# Fitting a helical minibinder to a DUF7674 protein

How can a small protein cover exposed aromatic rings without stranding the charged and polar groups around them? This site on a DUF7674 family protein from Edaphocola poses that problem: its mostly helical surface mixes phenylalanines and leucines with lysines and arginines. The structures and binding effects described here come from computation, and none has been measured.

Target sequence: MIHKNEAAIAIIDIMPEAEQDIQTALNKGAFAVVQLFTQKIKQLVADERLAMAEQAMKIMDKIYGQGDHLLKLAVEHTFIFSLRSIAARTKNPCFWGCVPMGLYTAYIHQIYRSNI

Starting binder: MSAREEELRFLYRELLEAIGIMEEISPGMDLSEFTEAMLETIASTEDPDELEDKYNKAMVQAFEVVEAELEQ

Co-folded model of the target and the binder:
Amino acid sequence: MIHKNEAAIAIIDIMPEAEQDIQTALNKGAFAVVQLFTQKIKQLVADERLAMAEQAMKIMDKIYGQGDHLLKLAVEHTFIFSLRSIAARTKNPCFWGCVPMGLYTAYIHQIYRSNI
Amino acid sequence: MSAREEELRFLYRELLEAIGIMEEISPGMDLSEFTEAMLETIASTEDPDELEDKYNKAMVQAFEVVEAELEQ
Repeated sequence: MIHKNEAAIAIIDIMPEAEQDIQTALNKGAFAVVQLFTQKIKQLVADERLAMAEQAMKIMDKIYGQGDHLLKLAVEHTFIFSLRSIAARTKNPCFWGCVPMGLYTAYIHQIYRSNI
Repeated sequence: MSAREEELRFLYRELLEAIGIMEEISPGMDLSEFTEAMLETIASTEDPDELEDKYNKAMVQAFEVVEAELEQ
């Protein structure tokens, strides 16, 4: 099980240029860390850097799968919440193929919950 | 149902889910002002990108308060 500090380290490892921003967000908590990471992934997709976005989403999937309760909630209410709009805005048809299965499954469950 | 109506139902449903989670984590927390502000945002924001930004920012801020109280 990982906590917000380990999540921040994993993000910085793949995005060393974001270290200061992630450390600032870490002072606010898990939600701020994951929200900032979500914004970074959204920018990668907008810039059509899908190989890098896929690598980042694998780290998000690890945070979701191995994270404590607060990390799981943070991923659900920031990143997974954003997936449908990210997918709608991208012109790349390969986007969904880049989304790790754990995050995709959680997204589908969220959509089912919302369409009653 | 229009795409806009589907979006509003999704946001309303997610708001209700989030309120339930916050009440479970922090029983007795007064969420009335957050709920009212969020419902106003959903009803009054016509631009979809602006609505998503406002909704998500407010939602994250509310969860940050819950998180801070849990760590006390």

The 72-residue binder meets the target with helices 1 and 3. Each mutant carries replacements in the binder and is compared with the parent sequence, the best design so far.

## 1. A18S/E67K

Binder Ala18 grazes target His77, while Glu67, on helix 3, rests against target Gly29 and Ala30 and hydrogen-bonds to the backbone of Ala30 and Phe31. The mutant ranks far worse, and no reliable complex emerges. Lysine cannot accept hydrogen bonds from backbone amides, a plausible cause, although Ser18 may contribute.

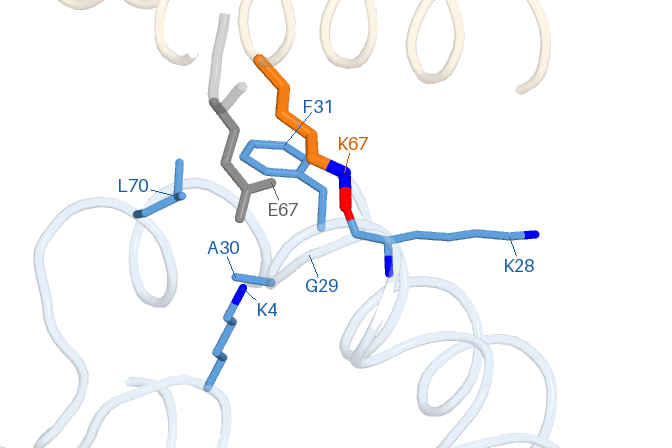
E67K beside target Gly29, Ala30 and Phe31, with the old side chain gray, the new one orange and target residues blue. Only one of the repeated predictions is pictured each time, with dashes for its possible hydrogen bonds; the discussion ignores those that don't recur across predictions.

## 2. E14A/E52D/L70I

Binder Glu14 and Glu52 form salt bridges with target Arg113 and Lys42, respectively, and binder Leu70 meets the target's own Leu70. Predicted binding is reduced. Asp52 keeps its bridge, but Ala14 cannot, and Ile70 hardly reaches its partner. Either loss could be responsible.

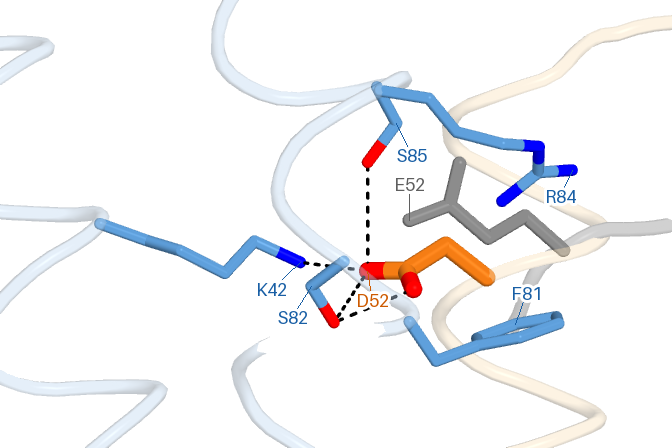
E52D near target Lys42, Ser82 and Ser85.

## 3. E14R/F63L/E67F

Binder Phe63 lies against target Phe31 and His77, Glu14 pairs with target Arg113, and Glu67 holds the target backbone. Predicted affinity falls sharply, and the binder's placement becomes uncertain. Charge repulsion, a missing ring and lost hydrogen bonds are all candidate causes.

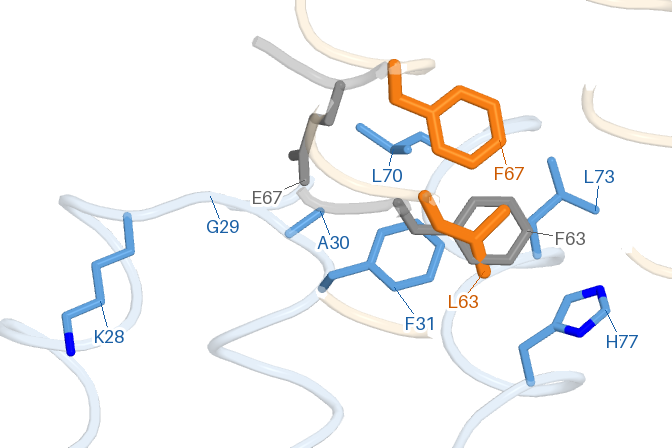
E67F and F63L near target Ala30, Phe31 and His77.

## 4. F10R/Y55F

On helix 1, Phe10 nestles among target Phe81, Arg84, Gln110 and Ile111; binder Tyr55 also touches Phe81. The mutant comes out behind in the prediction. Both new residues still reach that ring, but Arg10 approaches target Arg84, which loses its salt bridge to binder Glu7. Crowded positive charges may be the cost here.

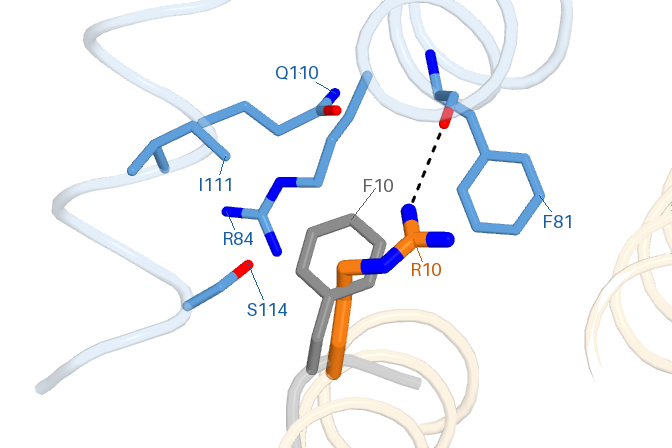
F10R among target Phe81, Arg84 and Gln110.

## 5. F10E/E17V

These replacements affect Phe10, beside target Phe81, and Glu17, which leans on target Arg113. The design is predicted to bind much more weakly and has no dependable docking geometry. Putting a carboxylate into a partly nonpolar site may be expensive, though its effect is not isolated.

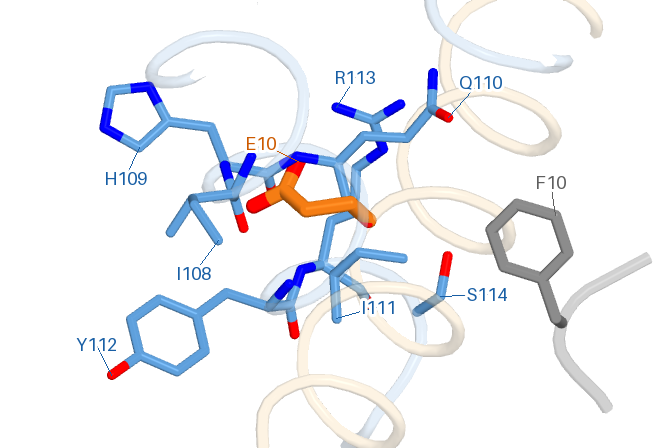
F10E, overlaid on the parent's pose, near target Gln110, Ile111 and Ser114.

## 6. I21L/I25W/F63H

Binder Ile21 contacts target Leu73, Ile25 brushes it, and Phe63 covers target Phe31 and His77. This combination ranks far worse, with its position on the target unresolved. Tryptophan may be too bulky, or histidine too polar, for this patch.

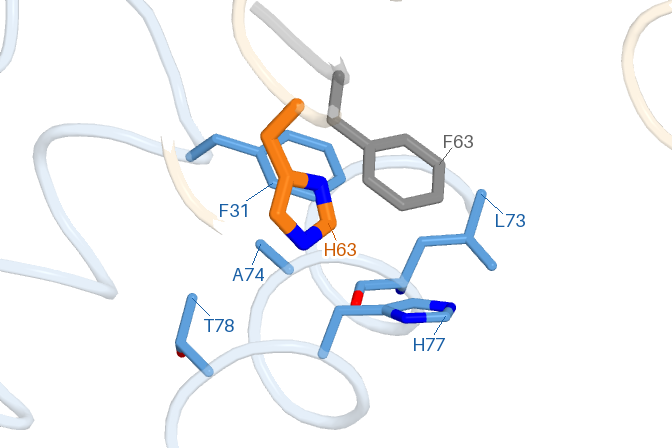
F63H, overlaid on the parent's pose, near target Phe31 and His77.

## 7. E67W

Only Glu67 changes, the binder's hydrogen-bond partner for the backbone of target Ala30 and Phe31. Predicted binding is greatly reduced, and no convincing complex forms. Those target residues begin a helix, where exposed amides favor a negatively charged acceptor. Tryptophan probably removes that cap while adding awkward bulk.

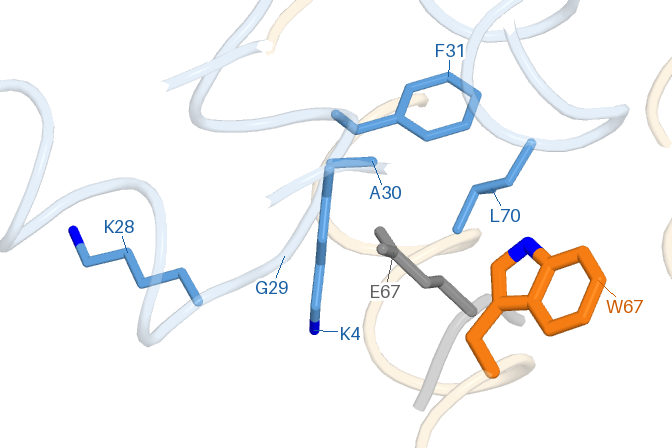
E67W beside target Gly29, Ala30 and Phe31.

## 8. N56L

Asn56, on helix 3, touches target Phe81 and hydrogen-bonds to target Gln35 and the His77 backbone. Predicted affinity rises substantially, and this mutant becomes the parent sequence.

Leu56 gives up both hydrogen bonds but stays against Phe81. Binder Glu14 now reaches that ring too, and Glu67 gains contact with target Phe31 and Leu70. Leucine likely suits the aromatic surface better: an interface hydrogen bond may do little more than repay the cost of stripping water from a polar group.

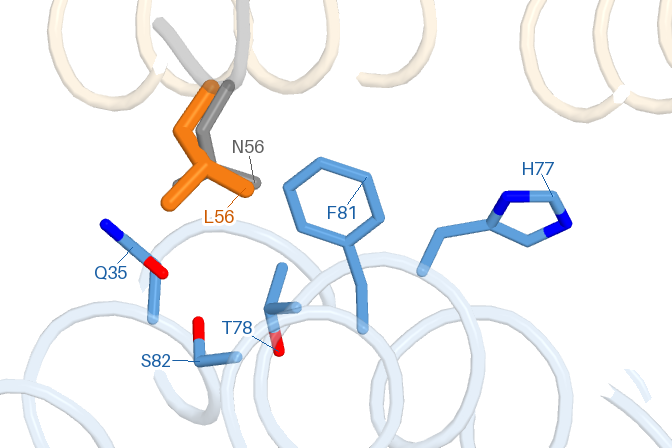
N56L among target Gln35, His77 and Phe81.

## 9. L16E/E17I

On helix 1, Leu16 has no lasting target contact, while Glu17 lies along target Arg113. The mutant is predicted to bind more tightly, so both replacements carry forward. Glu16 stays off the interface and Ile17 keeps the same partner. Isoleucine may suit arginine's hydrocarbon stem, but the contacts do not settle the cause.

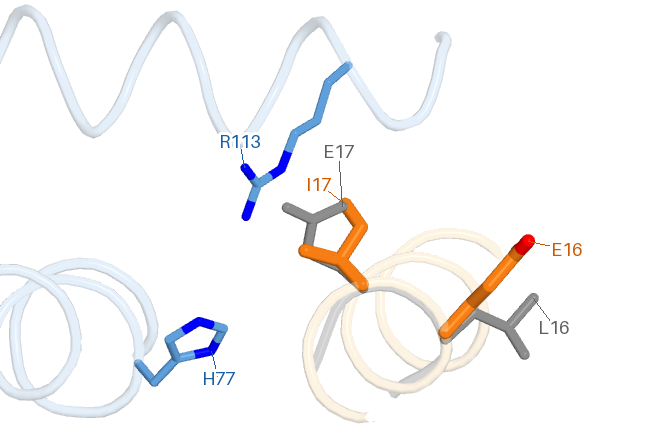
E17I and L16E with target His77 and Arg113.

## 10. E7V/F63Y

Binder Glu7 forms a salt bridge with target Arg84, and Phe63 sits against target Phe31 and His77. The pair comes out far behind in the prediction. Tyr63 keeps both contacts and adds a hydrogen bond to His77, whereas Val7 only skims Arg84. The lost bridge may be to blame, as may burial of the new hydroxyl.

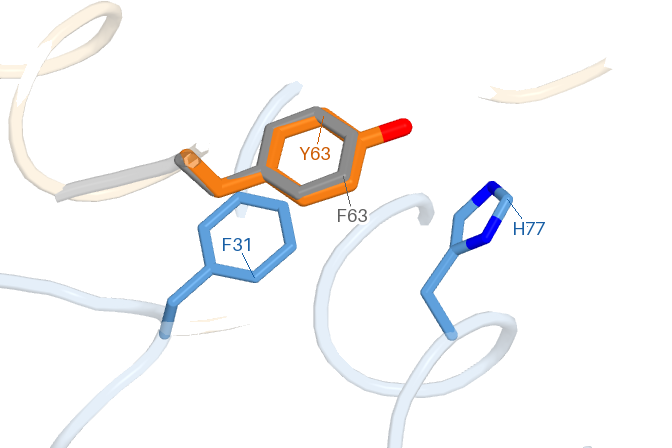
F63Y beside target Phe31 and His77.

## 11. E33G

Glu33, on binder helix 2, makes no persistent contact with the target. Predicted binding is essentially unchanged, and the parent sequence stays. Glycine makes none either, consistent with a position outside the interface.

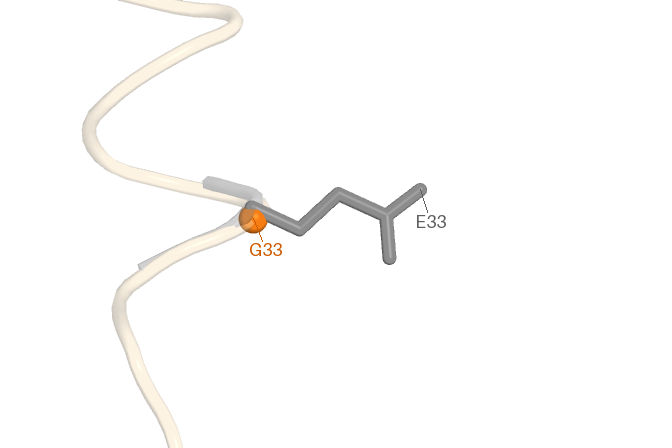
E33G, with no target residue near enough to draw.

## 12. I17F/Y55A/E67D

Binder Ile17 and Tyr55 touch target Arg113 and Phe81, respectively, while Glu67 caps the target helix. The mutant ranks much worse. Phe17 adds contact with target His77, but Ala55 leaves Phe81, and the shorter Asp67 bonds to target Ala30 without reaching Phe31. Either shortened side chain could account for the drop.

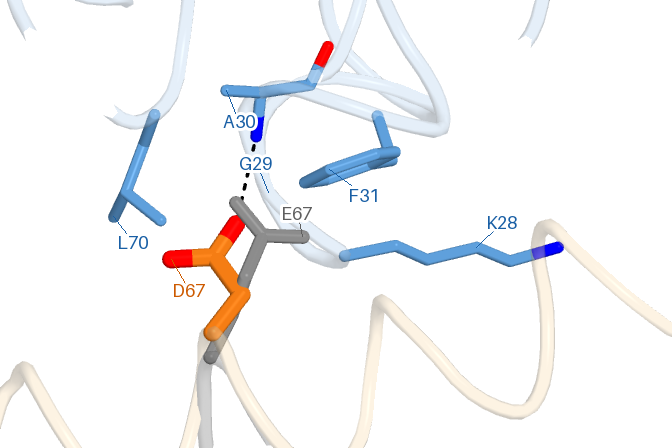
E67D near target Ala30, Phe31 and Leu70.

## 13. E52D/E67Y/E71V

Along helix 3, Glu52 hydrogen-bonds to target Ser85, Glu67 supplies the cap, and Glu71 pairs with target Lys4. Predicted affinity falls steeply, leaving no trustworthy arrangement to inspect. Asp52 still allows a complex in mutant 2, so suspicion rests more on the aromatic ring at 67 and the charge removed at 71.

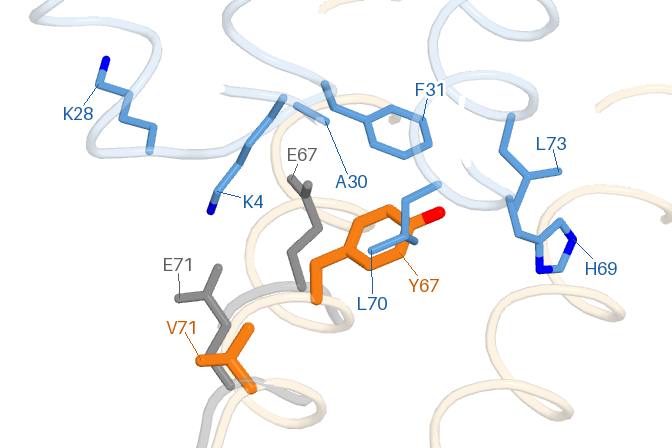
E67Y and E71V, overlaid on the parent's pose, near target Lys4, Ala30 and Phe31.

## 14. D53E/V60I/E67Q

Binder Asp53 just reaches target Lys42, Val60 meets target Phe31 and Gln35, and Glu67 grips the target backbone. The design is predicted to bind more weakly. Glu53 finds no stable partner, Ile60 trades target Phe31 for Thr78, and Gln67 keeps the bond to target Ala30 but loses Phe31. A weakened cap is a likely contributor.

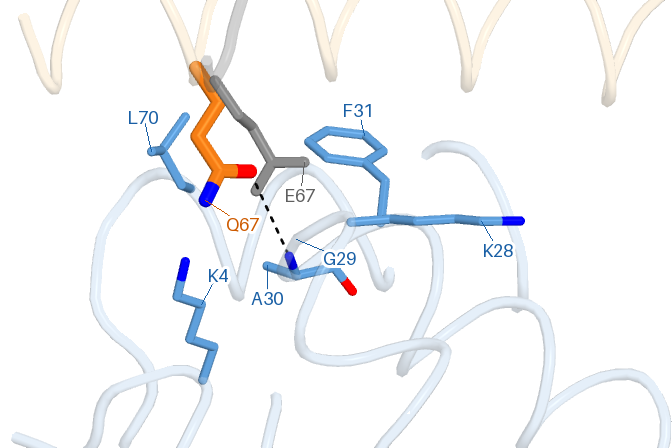
E67Q near target Ala30, Phe31 and Leu70.

## 15. E14Y/I17W/V60Q

Binder Glu14 and Ile17 both engage target Arg113, while Val60 rests on target Phe31 and Gln35. Predicted binding is markedly reduced. The new rings spread over target Glu76, His77 and Gln110, yet the Arg113 salt bridge disappears and Gln60 loses Phe31. Extra contact apparently fails to offset those losses.

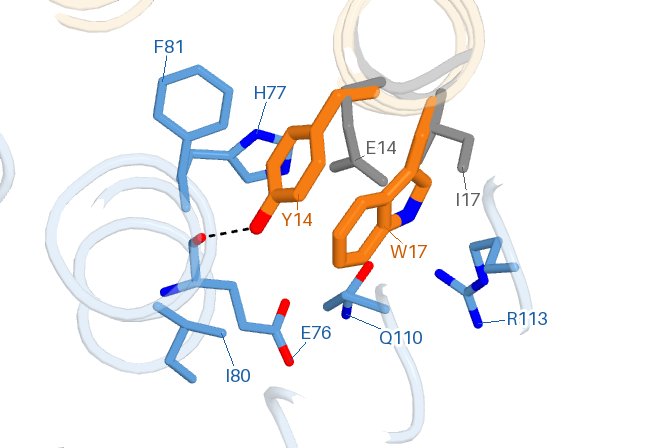
E14Y and I17W among target Glu76, His77, Gln110 and Arg113.

## 16. E67Q

Binder Glu67, bonded to the backbone of target Ala30 and Phe31, becomes its neutral amide counterpart. The mutant ranks worse. Gln67 still touches target Leu70 but makes neither bond, although binder Glu64 gains one to the target's Ala32 backbone. Because glutamine and glutamate are similar in size, the charged carboxylate itself seems to matter.

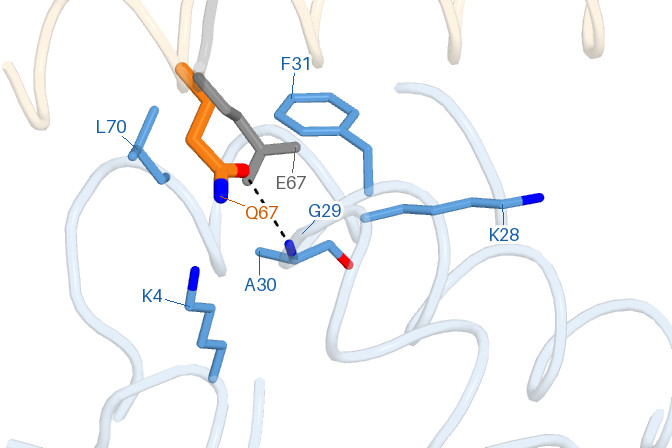
E67Q beside target Gly29, Ala30, Phe31 and Leu70.

## 17. F10R/S26V/D49E

Binder Phe10 contacts target Phe81, Arg84, Gln110 and Ser114. Ser26 occupies a binder loop without a steady partner, and Asp49 forms a salt bridge with target Arg89. Predicted binding is improved, and all three replacements are kept.

Arg10 hydrogen-bonds to target Gln110 and the Phe81 backbone and lies against Phe81, Ile111 and Ser114, despite nearby Arg84. Glu49 retains its bridge, and Val26 remains off the interface. Unlike in mutant 4, binder Glu7 stays paired with Arg84, which may help accommodate arginine. Both the parent and the accompanying replacements differ, however, so no single change earns the credit.

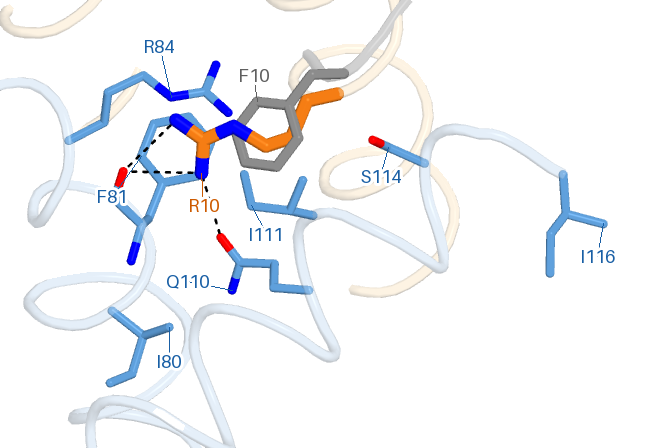
F10R among target Phe81, Arg84, Gln110, Ile111 and Ser114.

## What this target wants from a binder

The best design overall is mutant 17, which carries F10R/L16E/E17I/S26V/D49E/N56L and ranks far better than the start.

Final sequence: MSAREEELRRLYRELEIAIGIMEEIVPGMDLSEFTEAMLETIASTEDPEELEDKYLKAMVQAFEVVEAELEQ

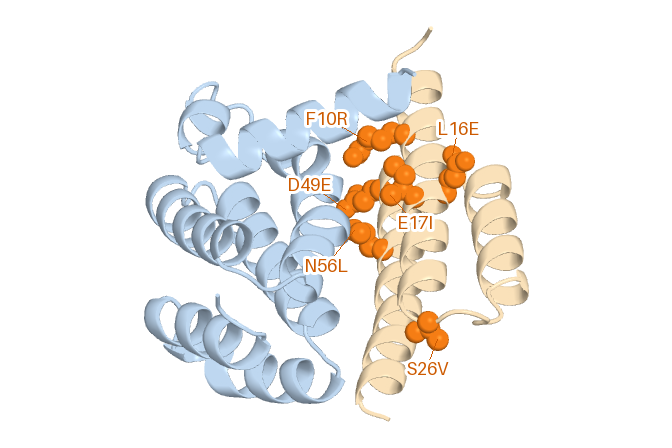
The final complex, with the target pale blue, the binder pale orange and side chains that differ from the start as orange spheres.

The predictions most clearly favor leucine at binder position 56, against target Phe81, and glutamate at 67, capping the helix at target Ala30 and Phe31. Single replacements support both.

Less directly, they favor nonpolar or aromatic cover from binder Leu11, Ile17, Ile21, Tyr55, Val60, Phe63 and Leu70. Around these, acidic side chains at 7, 14, 49, 52 and 71 pair with target Arg84, Arg113, Arg89, Lys42 and Lys4, respectively. Position 10 accommodates phenylalanine or, in some settings, arginine.

The predictions discourage shortening, neutralizing or reversing the charge of Glu67, or putting a ring there. From combined replacements, they also caution against an acid at 10, trimming Tyr55, and trading salt bridges for bulk.